# Antibody Fv variants against an SMI1/KNR4 family protein

The target is an SMI1/KNR4 family protein from Vibrionaceae.

Target sequence: MNISNKAADSLRMVWLYPNSALNKKIDVSLYKELSEEIPDDILQITEIIPEKDLEKVHNAFSPYMDNSDITPFLVNYGNVVTCIGIGEHNDGFIYCYDADFGCFLLEQNIEFFLYKLVDV

Starting Fv, with heavy (H:) and light (L:) chains each numbered sequentially: VH: EVQLVESGGGLVQPGGSLKLSCAASGFTIKYLTMNWVRQAPGKGLEWVARIWIILGRADTYYADSVKDRFTISRDDSKNTAYLQMNNLKTEDTAVYYCARLNFKKNSNEEYWGQGTLVTVSS VL: QTVVTQEPSLTVSPGGTVTLTCGSSTGAVTTKHRPNWVQQKPGQAPRGLIGSISTRLSGTPARFSGSLLGGKAALTLSGVQPEDEAEYYCLLSFSTIFVFGGGTKLTVL

This is the structural model for those sequences.
Amino acid sequence: MNISNKAADSLRMVWLYPNSALNKKIDVSLYKELSEEIPDDILQITEIIPEKDLEKVHNAFSPYMDNSDITPFLVNYGNVVTCIGIGEHNDGFIYCYDADFGCFLLEQNIEFFLYKLVDV
Amino acid sequence: EVQLVESGGGLVQPGGSLKLSCAASGFTIKYLTMNWVRQAPGKGLEWVARIWIILGRADTYYADSVKDRFTISRDDSKNTAYLQMNNLKTEDTAVYYCARLNFKKNSNEEYWGQGTLVTVSS
Amino acid sequence: QTVVTQEPSLTVSPGGTVTLTCGSSTGAVTTKHRPNWVQQKPGQAPRGLIGSISTRLSGTPARFSGSLLGGKAALTLSGVQPEDEAEYYCLLSFSTIFVFGGGTKLTVL
Repeated sequence: MNISNKAADSLRMVWLYPNSALNKKIDVSLYKELSEEIPDDILQITEIIPEKDLEKVHNAFSPYMDNSDITPFLVNYGNVVTCIGIGEHNDGFIYCYDADFGCFLLEQNIEFFLYKLVDV
Repeated sequence: EVQLVESGGGLVQPGGSLKLSCAASGFTIKYLTMNWVRQAPGKGLEWVARIWIILGRADTYYADSVKDRFTISRDDSKNTAYLQMNNLKTEDTAVYYCARLNFKKNSNEEYWGQGTLVTVSS
Repeated sequence: QTVVTQEPSLTVSPGGTVTLTCGSSTGAVTTKHRPNWVQQKPGQAPRGLIGSISTRLSGTPARFSGSLLGGKAALTLSGVQPEDEAEYYCLLSFSTIFVFGGGTKLTVL
């Protein structure tokens, strides 16, 4: 799995500073498409996917995603993962993937994503 | 060919236990949501439970009618889902189906098994 | 307790048009409820027809269409065939759980 420079830096930030994401919540109301399509209002981040598991998780998820240029890096409540763009066109973009409802773009970079997370 | 095959149904007394299996073939259940749905004789469908697993951690949800008595689980190495049913009641008598339900706009895949009968009777 | 309500039975002539509805005790059915439709013929396992409001699942004839209508989910059959005689269930998502409607028995006469 090839990881672009922006995505790699973004992942490294979260692995070095896990409290920037862990146990924080995505406020679904901030994202129009997500709020219209997902029944939950809040998606808590419950786990950070470690570097050693990243490729294994990517390869397992690719057959079930419409976009192979993303990879999960956070686990959320409610059968949801947070993904990061690893292709040239979406390098460092942040997505929500719901196992039941599909994939939704949230932010174009990790910094905006982390800034908009709410505390427990 | 995609197939879901339930097994483990049978006759049990009230208060007893059973464990149902749902073996999948033709697709992998890893990282998909799997569901159990039941149908009492002459009645409609009732959703029972769903499971999703990532990194060995199960994320499970249950209908109120079975909460704390039933446990959904999965063994990805066997491509099989399970339903452990404890403290069974006569109202749990039903055909139990496993299913891969489809809520996605860009997918046309949904799979159902043939069902396995559970009868709870004294 | 969330209840999902469907017409218990409907009758339609061959070649006719019928609309089945699916309402919720919680209020209007919206895109967040992601209505699905399932067909079941006597002695058979259920079969998915419509996912995510309007998406025809594999093997679903074009005469079946799904929509949101007047605060309910709707399944419309246009040009009904005798083989469409079956029970039809809607399925709604409520956050982390799913709830089936009571089912509609469609009779084709």

Every structure and effect reported here comes from a computed prediction of the interface, not from a measurement.

## CDR-L1 beside target Glu37

Swapping L:arginine 34 to glutamate has essentially no effect on predicted binding. L:Arg34 forms a salt bridge with target Glu37, and both packs against and hydrogen-bonds to the backbone of Glu37 and Phe101. Glutamate keeps only the Phe101 packing and puts a like charge near Glu37. New hydrogen bonds from L:Lys32 to the target backbone at Ile38 and Asp40 may compensate. The starting design remains the template, the best design so far.

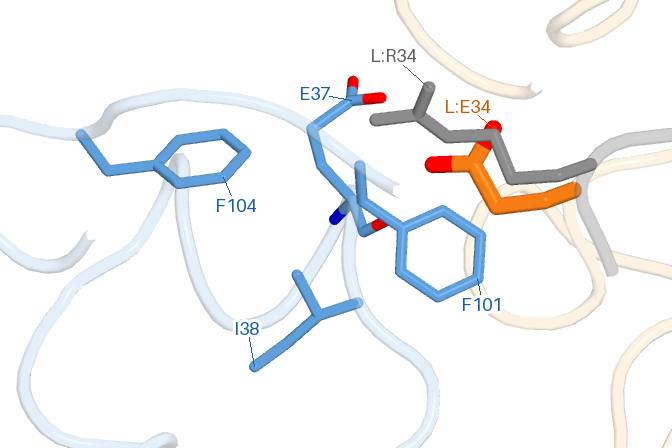
L:arginine 34 to glutamate near target Glu37 and Phe101, with the old side chain gray, the new one orange and target residues blue. Dashes in these pictures mark polar contacts in a single prediction; a bond that most other predictions lack is treated as absent in the text.

After L:arginine 34 to tyrosine, modelled binding moves downward relative to the template, so arginine stays. The candidate cannot be placed reliably, leaving its contacts unknown. Since glutamate is tolerated, a rigid ring beside target Glu37 and Phe101 is a likelier problem than the loss of positive charge.

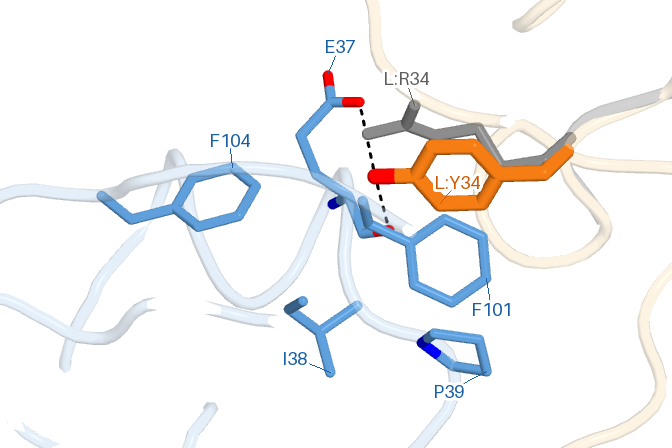
L:arginine 34 to tyrosine, with target Glu37, Pro39 and Phe101.

## The heavy chain around target Asp100

Predicted affinity following H:lysine 104 to valine turns out lower, and the swap is dropped. This CDR-H3 lysine hydrogen-bonds to target Tyr97 and the Ala99 backbone, pairs its own backbone with that of Asp100, and lies along Asp100 and Phe101. The candidate's binding geometry is uncertain, but short, nonpolar valine cannot supply the side-chain hydrogen bonds.

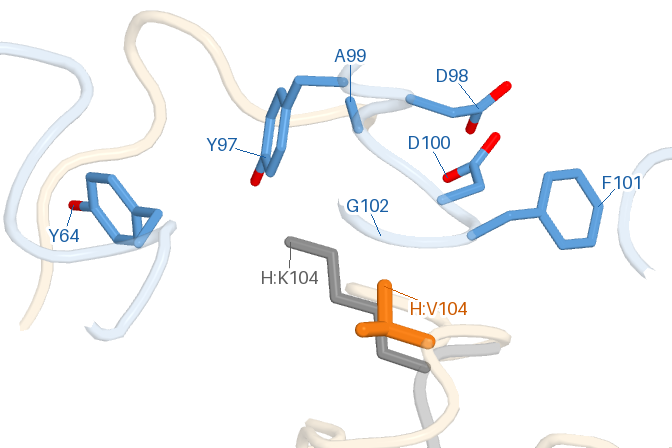
H:lysine 104 to valine, with target Tyr97, Asp100 and Phe101.

When H:phenylalanine 103 to tyrosine is applied, contact with the target should weaken. H:Phe103, which stays in the template, rests against target Asp100 and Phe101. No dependable structure emerges for tyrosine, whose added hydroxyl may be costly to bury here.

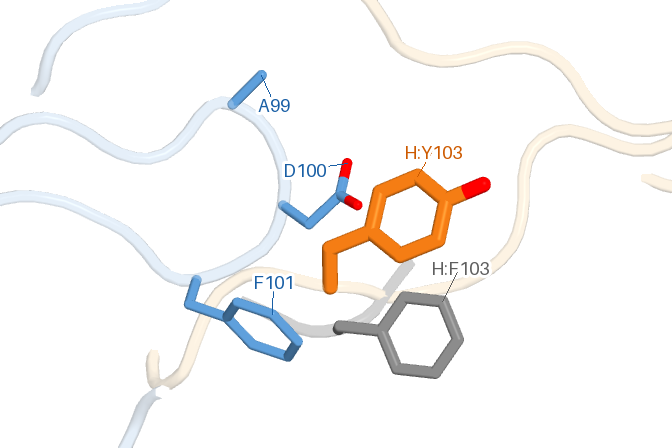
H:phenylalanine 103 to tyrosine, beside target Ala99, Asp100 and Phe101.

Swapping H:threonine 33 to histidine weakens predicted binding, so threonine is retained. From CDR-H1, H:Thr33 hydrogen-bonds to target Asn79 and Asp100. The model does not settle on an arrangement for histidine, which is plausibly too large for a site that suits a small hydroxyl side chain.

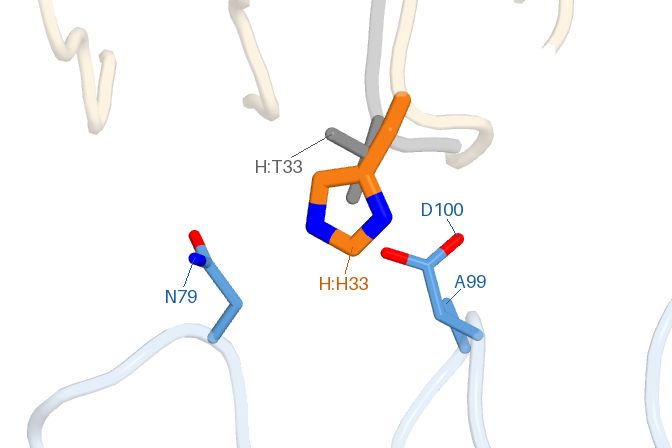
H:threonine 33 to histidine, facing target Asn79, Ala99 and Asp100.

## CDR-H2 and CDR-H3, from target Phe61 to Phe101

After H:isoleucine 54 to phenylalanine, computed binding moves upward, and this candidate becomes the template. Isoleucine at this CDR-H2 position reaches only target Phe61 and Val75. Phenylalanine keeps both and adds Ile49, Val57, Pro72 and Val81, suggesting that the ring fills a hydrophobic pocket more completely. Its neighbour H:Leu55 loses contact with target Asp53.

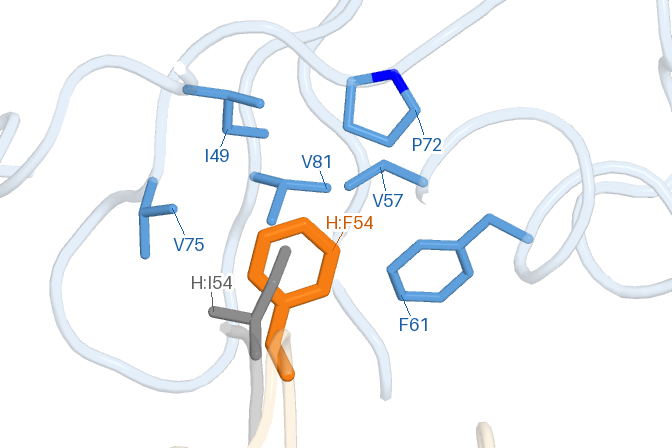
H:isoleucine 54 to phenylalanine, among target Ile49, Val57, Phe61, Pro72, Val75 and Val81.

Modelled affinity following H:tryptophan 52 to glutamine turns out far lower, and tryptophan stays. Its indole spans target Asn79, Val80, Val81 and Ala99. Glutamine yields no trustworthy placement, but a smaller polar side chain probably cannot cover this broad, largely nonpolar surface.

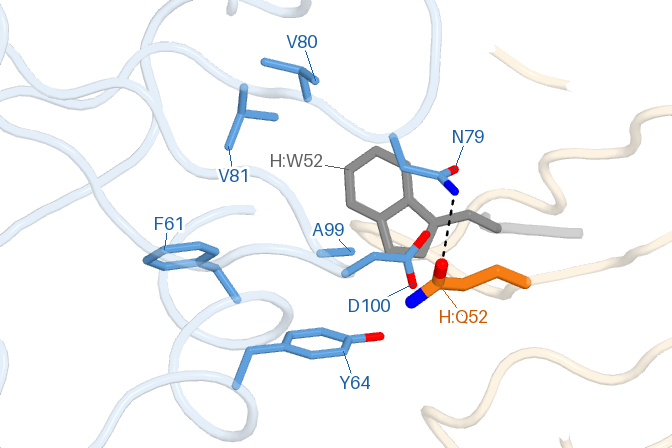
H:tryptophan 52 to glutamine, with target Asn79, Val80, Val81 and Ala99.

With H:lysine 104 to aspartate, binding is expected to weaken sharply, so the template is unchanged. Lysine here hydrogen-bonds to target Tyr97 and lies against Asp100 and Phe101, while aspartate's contacts are unresolved. Like valine it lacks reach, and its negative charge near target Asp98 and Asp100 may add a further penalty.

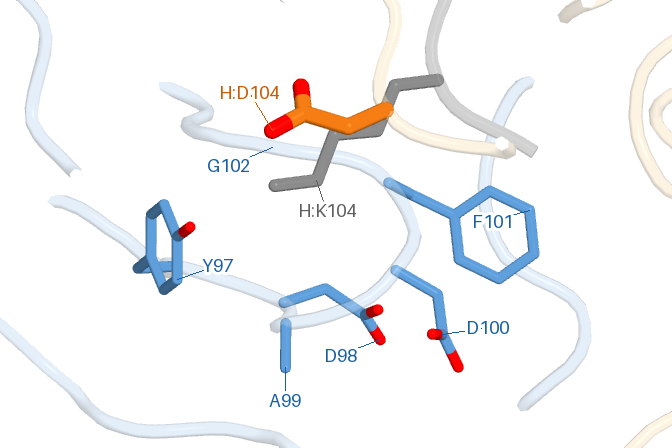
H:lysine 104 to aspartate, near target Tyr97, Asp98 and Asp100.

## The light chain along target Glu36 to Pro39

Swapping L:serine 93 to alanine improves predicted binding and is carried into the template. In CDR-L3, serine touches target Phe101, whereas alanine touches Pro39. L:Phe98 now meets target Phe101, and L:Lys32 trades packing against Ser35 for a hydrogen bond to the Ile38 backbone. Removing a hydroxyl with no target partner may suit these nonpolar surroundings.

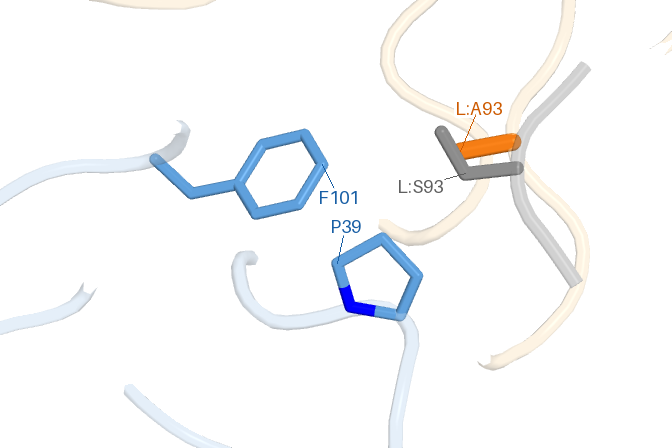
L:serine 93 to alanine, with target Pro39 and Phe101.

After L:threonine 31 to alanine, modelled binding falls below that of the template, and threonine is kept. L:Thr31 hydrogen-bonds to the backbone of target Glu36, while alanine only grazes Glu36 and Glu37. The missing bond likely outweighs a contact gained between H:Leu32 and target Tyr64.

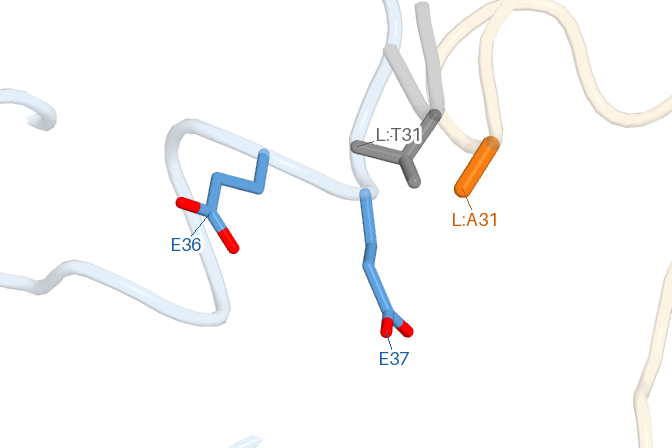
L:threonine 31 to alanine, beside target Glu36 and Glu37.

## Around the target's aromatic side chains

Predicted affinity following H:tyrosine 31 to phenylalanine is about unchanged, so the template stands. Either ring lies against Ala60, Phe61 and Tyr64 on a helical stretch of the target, suggesting that the hydroxyl adds little. Elsewhere, H:Thr28 gains contact with target Tyr64 and H:Phe54 loses Val57.

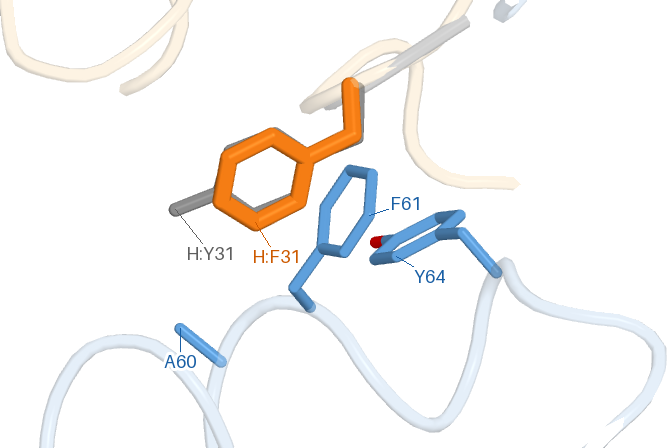
H:tyrosine 31 to phenylalanine, with target Ala60, Phe61 and Tyr64.

When L:arginine 34 to tryptophan is applied, modelled binding weakens greatly, and arginine remains. Tryptophan keeps the packing and the backbone hydrogen bond at target Glu37 and even reaches Pro39, but loses the salt bridge and the bond to the Phe101 backbone. L:Phe98 also parts from target Phe101, L:Lys32 from the Ile38 backbone, and H:Tyr61 from Tyr77. Taken with glutamate and tyrosine, this suggests that a bulky ring disturbs the surrounding fit.

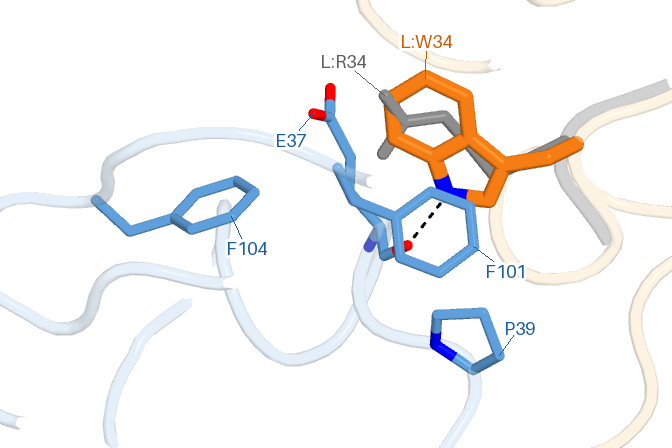
L:arginine 34 to tryptophan, near target Glu37, Pro39 and Phe101.

Swapping H:tryptophan 52 to leucine severely weakens predicted binding and is not kept. In this template tryptophan covers target Phe61, Asn79 and Ala99, but leucine reaches only Asn79. Nearby contacts shift toward target Pro63 and Tyr64, with H:Tyr31 leaving Ala60 and Phe61. Since glutamine also fares poorly, the site appears to need the indole's breadth, which hydrophobicity alone cannot replace.

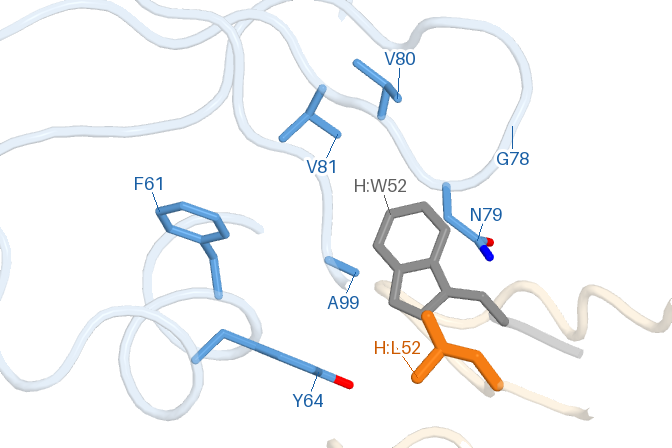
H:tryptophan 52 to leucine, with target Phe61, Asn79 and Ala99.

After H:phenylalanine 54 to valine, computed binding moves downward, so phenylalanine stays. Valine retains target Phe61 and Val75 but gives up Ile49, Val57, Pro72 and Val81. This is the same limited reach that isoleucine has, supporting the idea that the pocket rewards being filled.

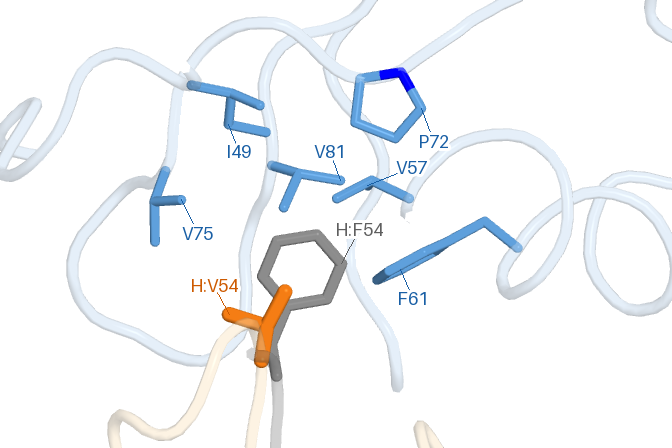
H:phenylalanine 54 to valine, among target Ile49, Phe61, Val75 and Val81.

Expected affinity following H:leucine 55 to methionine comes out much the same, and leucine is retained. Both touch target Ile49 and Val57. Methionine also reaches target Asp53, while H:Tyr61 loses Tyr77. Either nonpolar side chain seems adequate at this edge of the pocket.

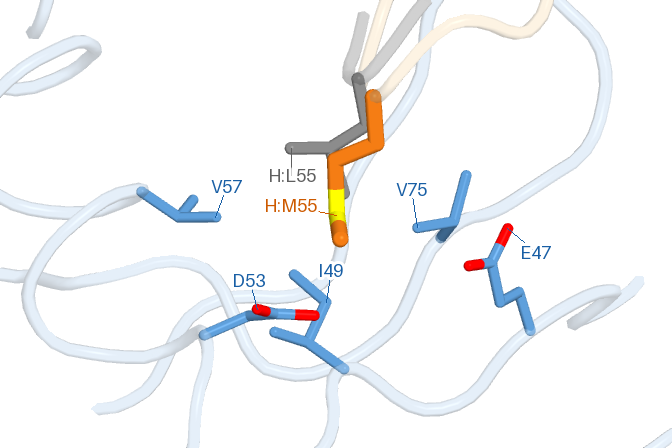
H:leucine 55 to methionine, beside target Ile49, Asp53 and Val57.

## The light chain near target Asp40 and Asp41

When L:lysine 32 to isoleucine is applied, contact with the target should weaken, so lysine stays. L:Lys32 forms a salt bridge with target Asp41, hydrogen-bonds to the Ser35 and Ile38 backbones, and rests on Pro39. Isoleucine holds only Glu36, through packing and a retained main-chain bond, and L:Ala93 and L:Phe98 lose target contacts too. A long, positively charged side chain probably suits this acidic stretch better.

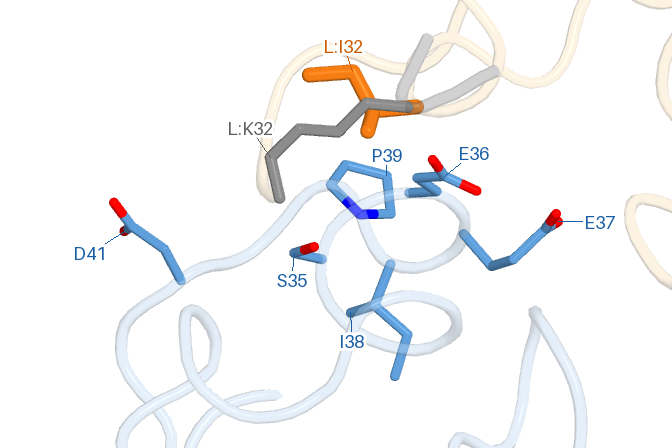
L:lysine 32 to isoleucine, with target Ser35, Glu36, Ile38 and Asp41.

Swapping L:threonine 96 to glycine improves predicted binding, and the candidate becomes the template. Both residues merely brush target Asp40. L:Lys32 loses its hydrogen bonds to target Ser35 and Ile38, and L:Ala93 leaves Pro39, so the contacts do not explain the gain. Extra backbone freedom in CDR-L3 is one possibility.

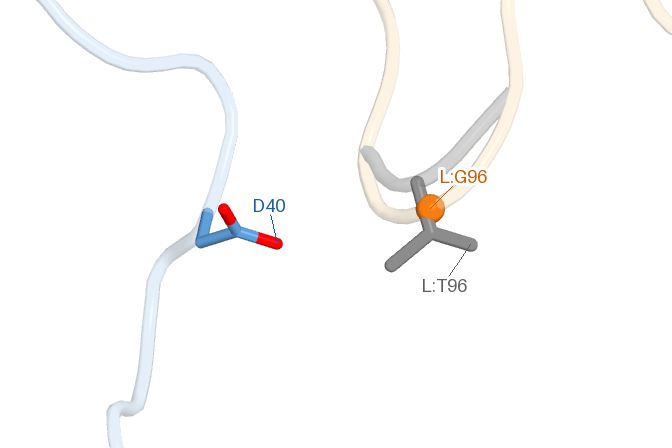
L:threonine 96 to glycine, near target Asp40.

## The whole interface

The best design combines H:isoleucine 54 to phenylalanine, L:serine 93 to alanine and L:threonine 96 to glycine. It is predicted to bind far better than the start, with a confidently modelled interface.

Final sequence: VH: EVQLVESGGGLVQPGGSLKLSCAASGFTIKYLTMNWVRQAPGKGLEWVARIWIFLGRADTYYADSVKDRFTISRDDSKNTAYLQMNNLKTEDTAVYYCARLNFKKNSNEEYWGQGTLVTVSS VL: QTVVTQEPSLTVSPGGTVTLTCGSSTGAVTTKHRPNWVQQKPGQAPRGLIGSISTRLSGTPARFSGSLLGGKAALTLSGVQPEDEAEYYCLLAFSGIFVFGGGTKLTVL

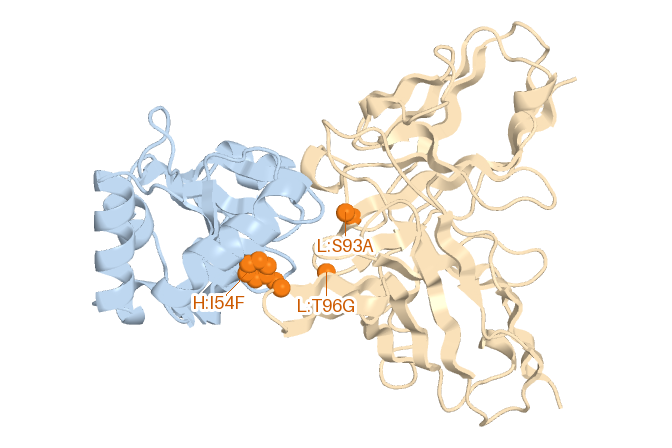
The final complex, with the target pale blue, the binder pale orange and side chains that differ from the start as orange spheres.

The predictions favor large aromatics in CDR-H2: H:Phe54 in the pocket around target Phe61 and Val75, and H:Trp52 across Phe61, Asn79 and Ala99. Around target Asp100 and Phe101, they favor a small hydrogen-bonding H:Thr33, a plain ring at H:Phe103 and a long, positive H:Lys104. On the light chain, they favor the hydroxyl of L:Thr31 at the target's Glu36 backbone, the charge of L:Lys32 beside target Asp41, and the small L:Ala93 and L:Gly96.

There is some latitude, as H:Tyr31 accepts phenylalanine, H:Leu55 methionine and L:Arg34 even glutamate with little predicted change. The swaps to avoid are those that shrink H:Trp52 or H:Phe54, put short side chains in place of H:Lys104 or L:Lys32, remove the hydroxyl of L:Thr31, add one to H:Phe103, or place a ring at H:Thr33 or L:Arg34.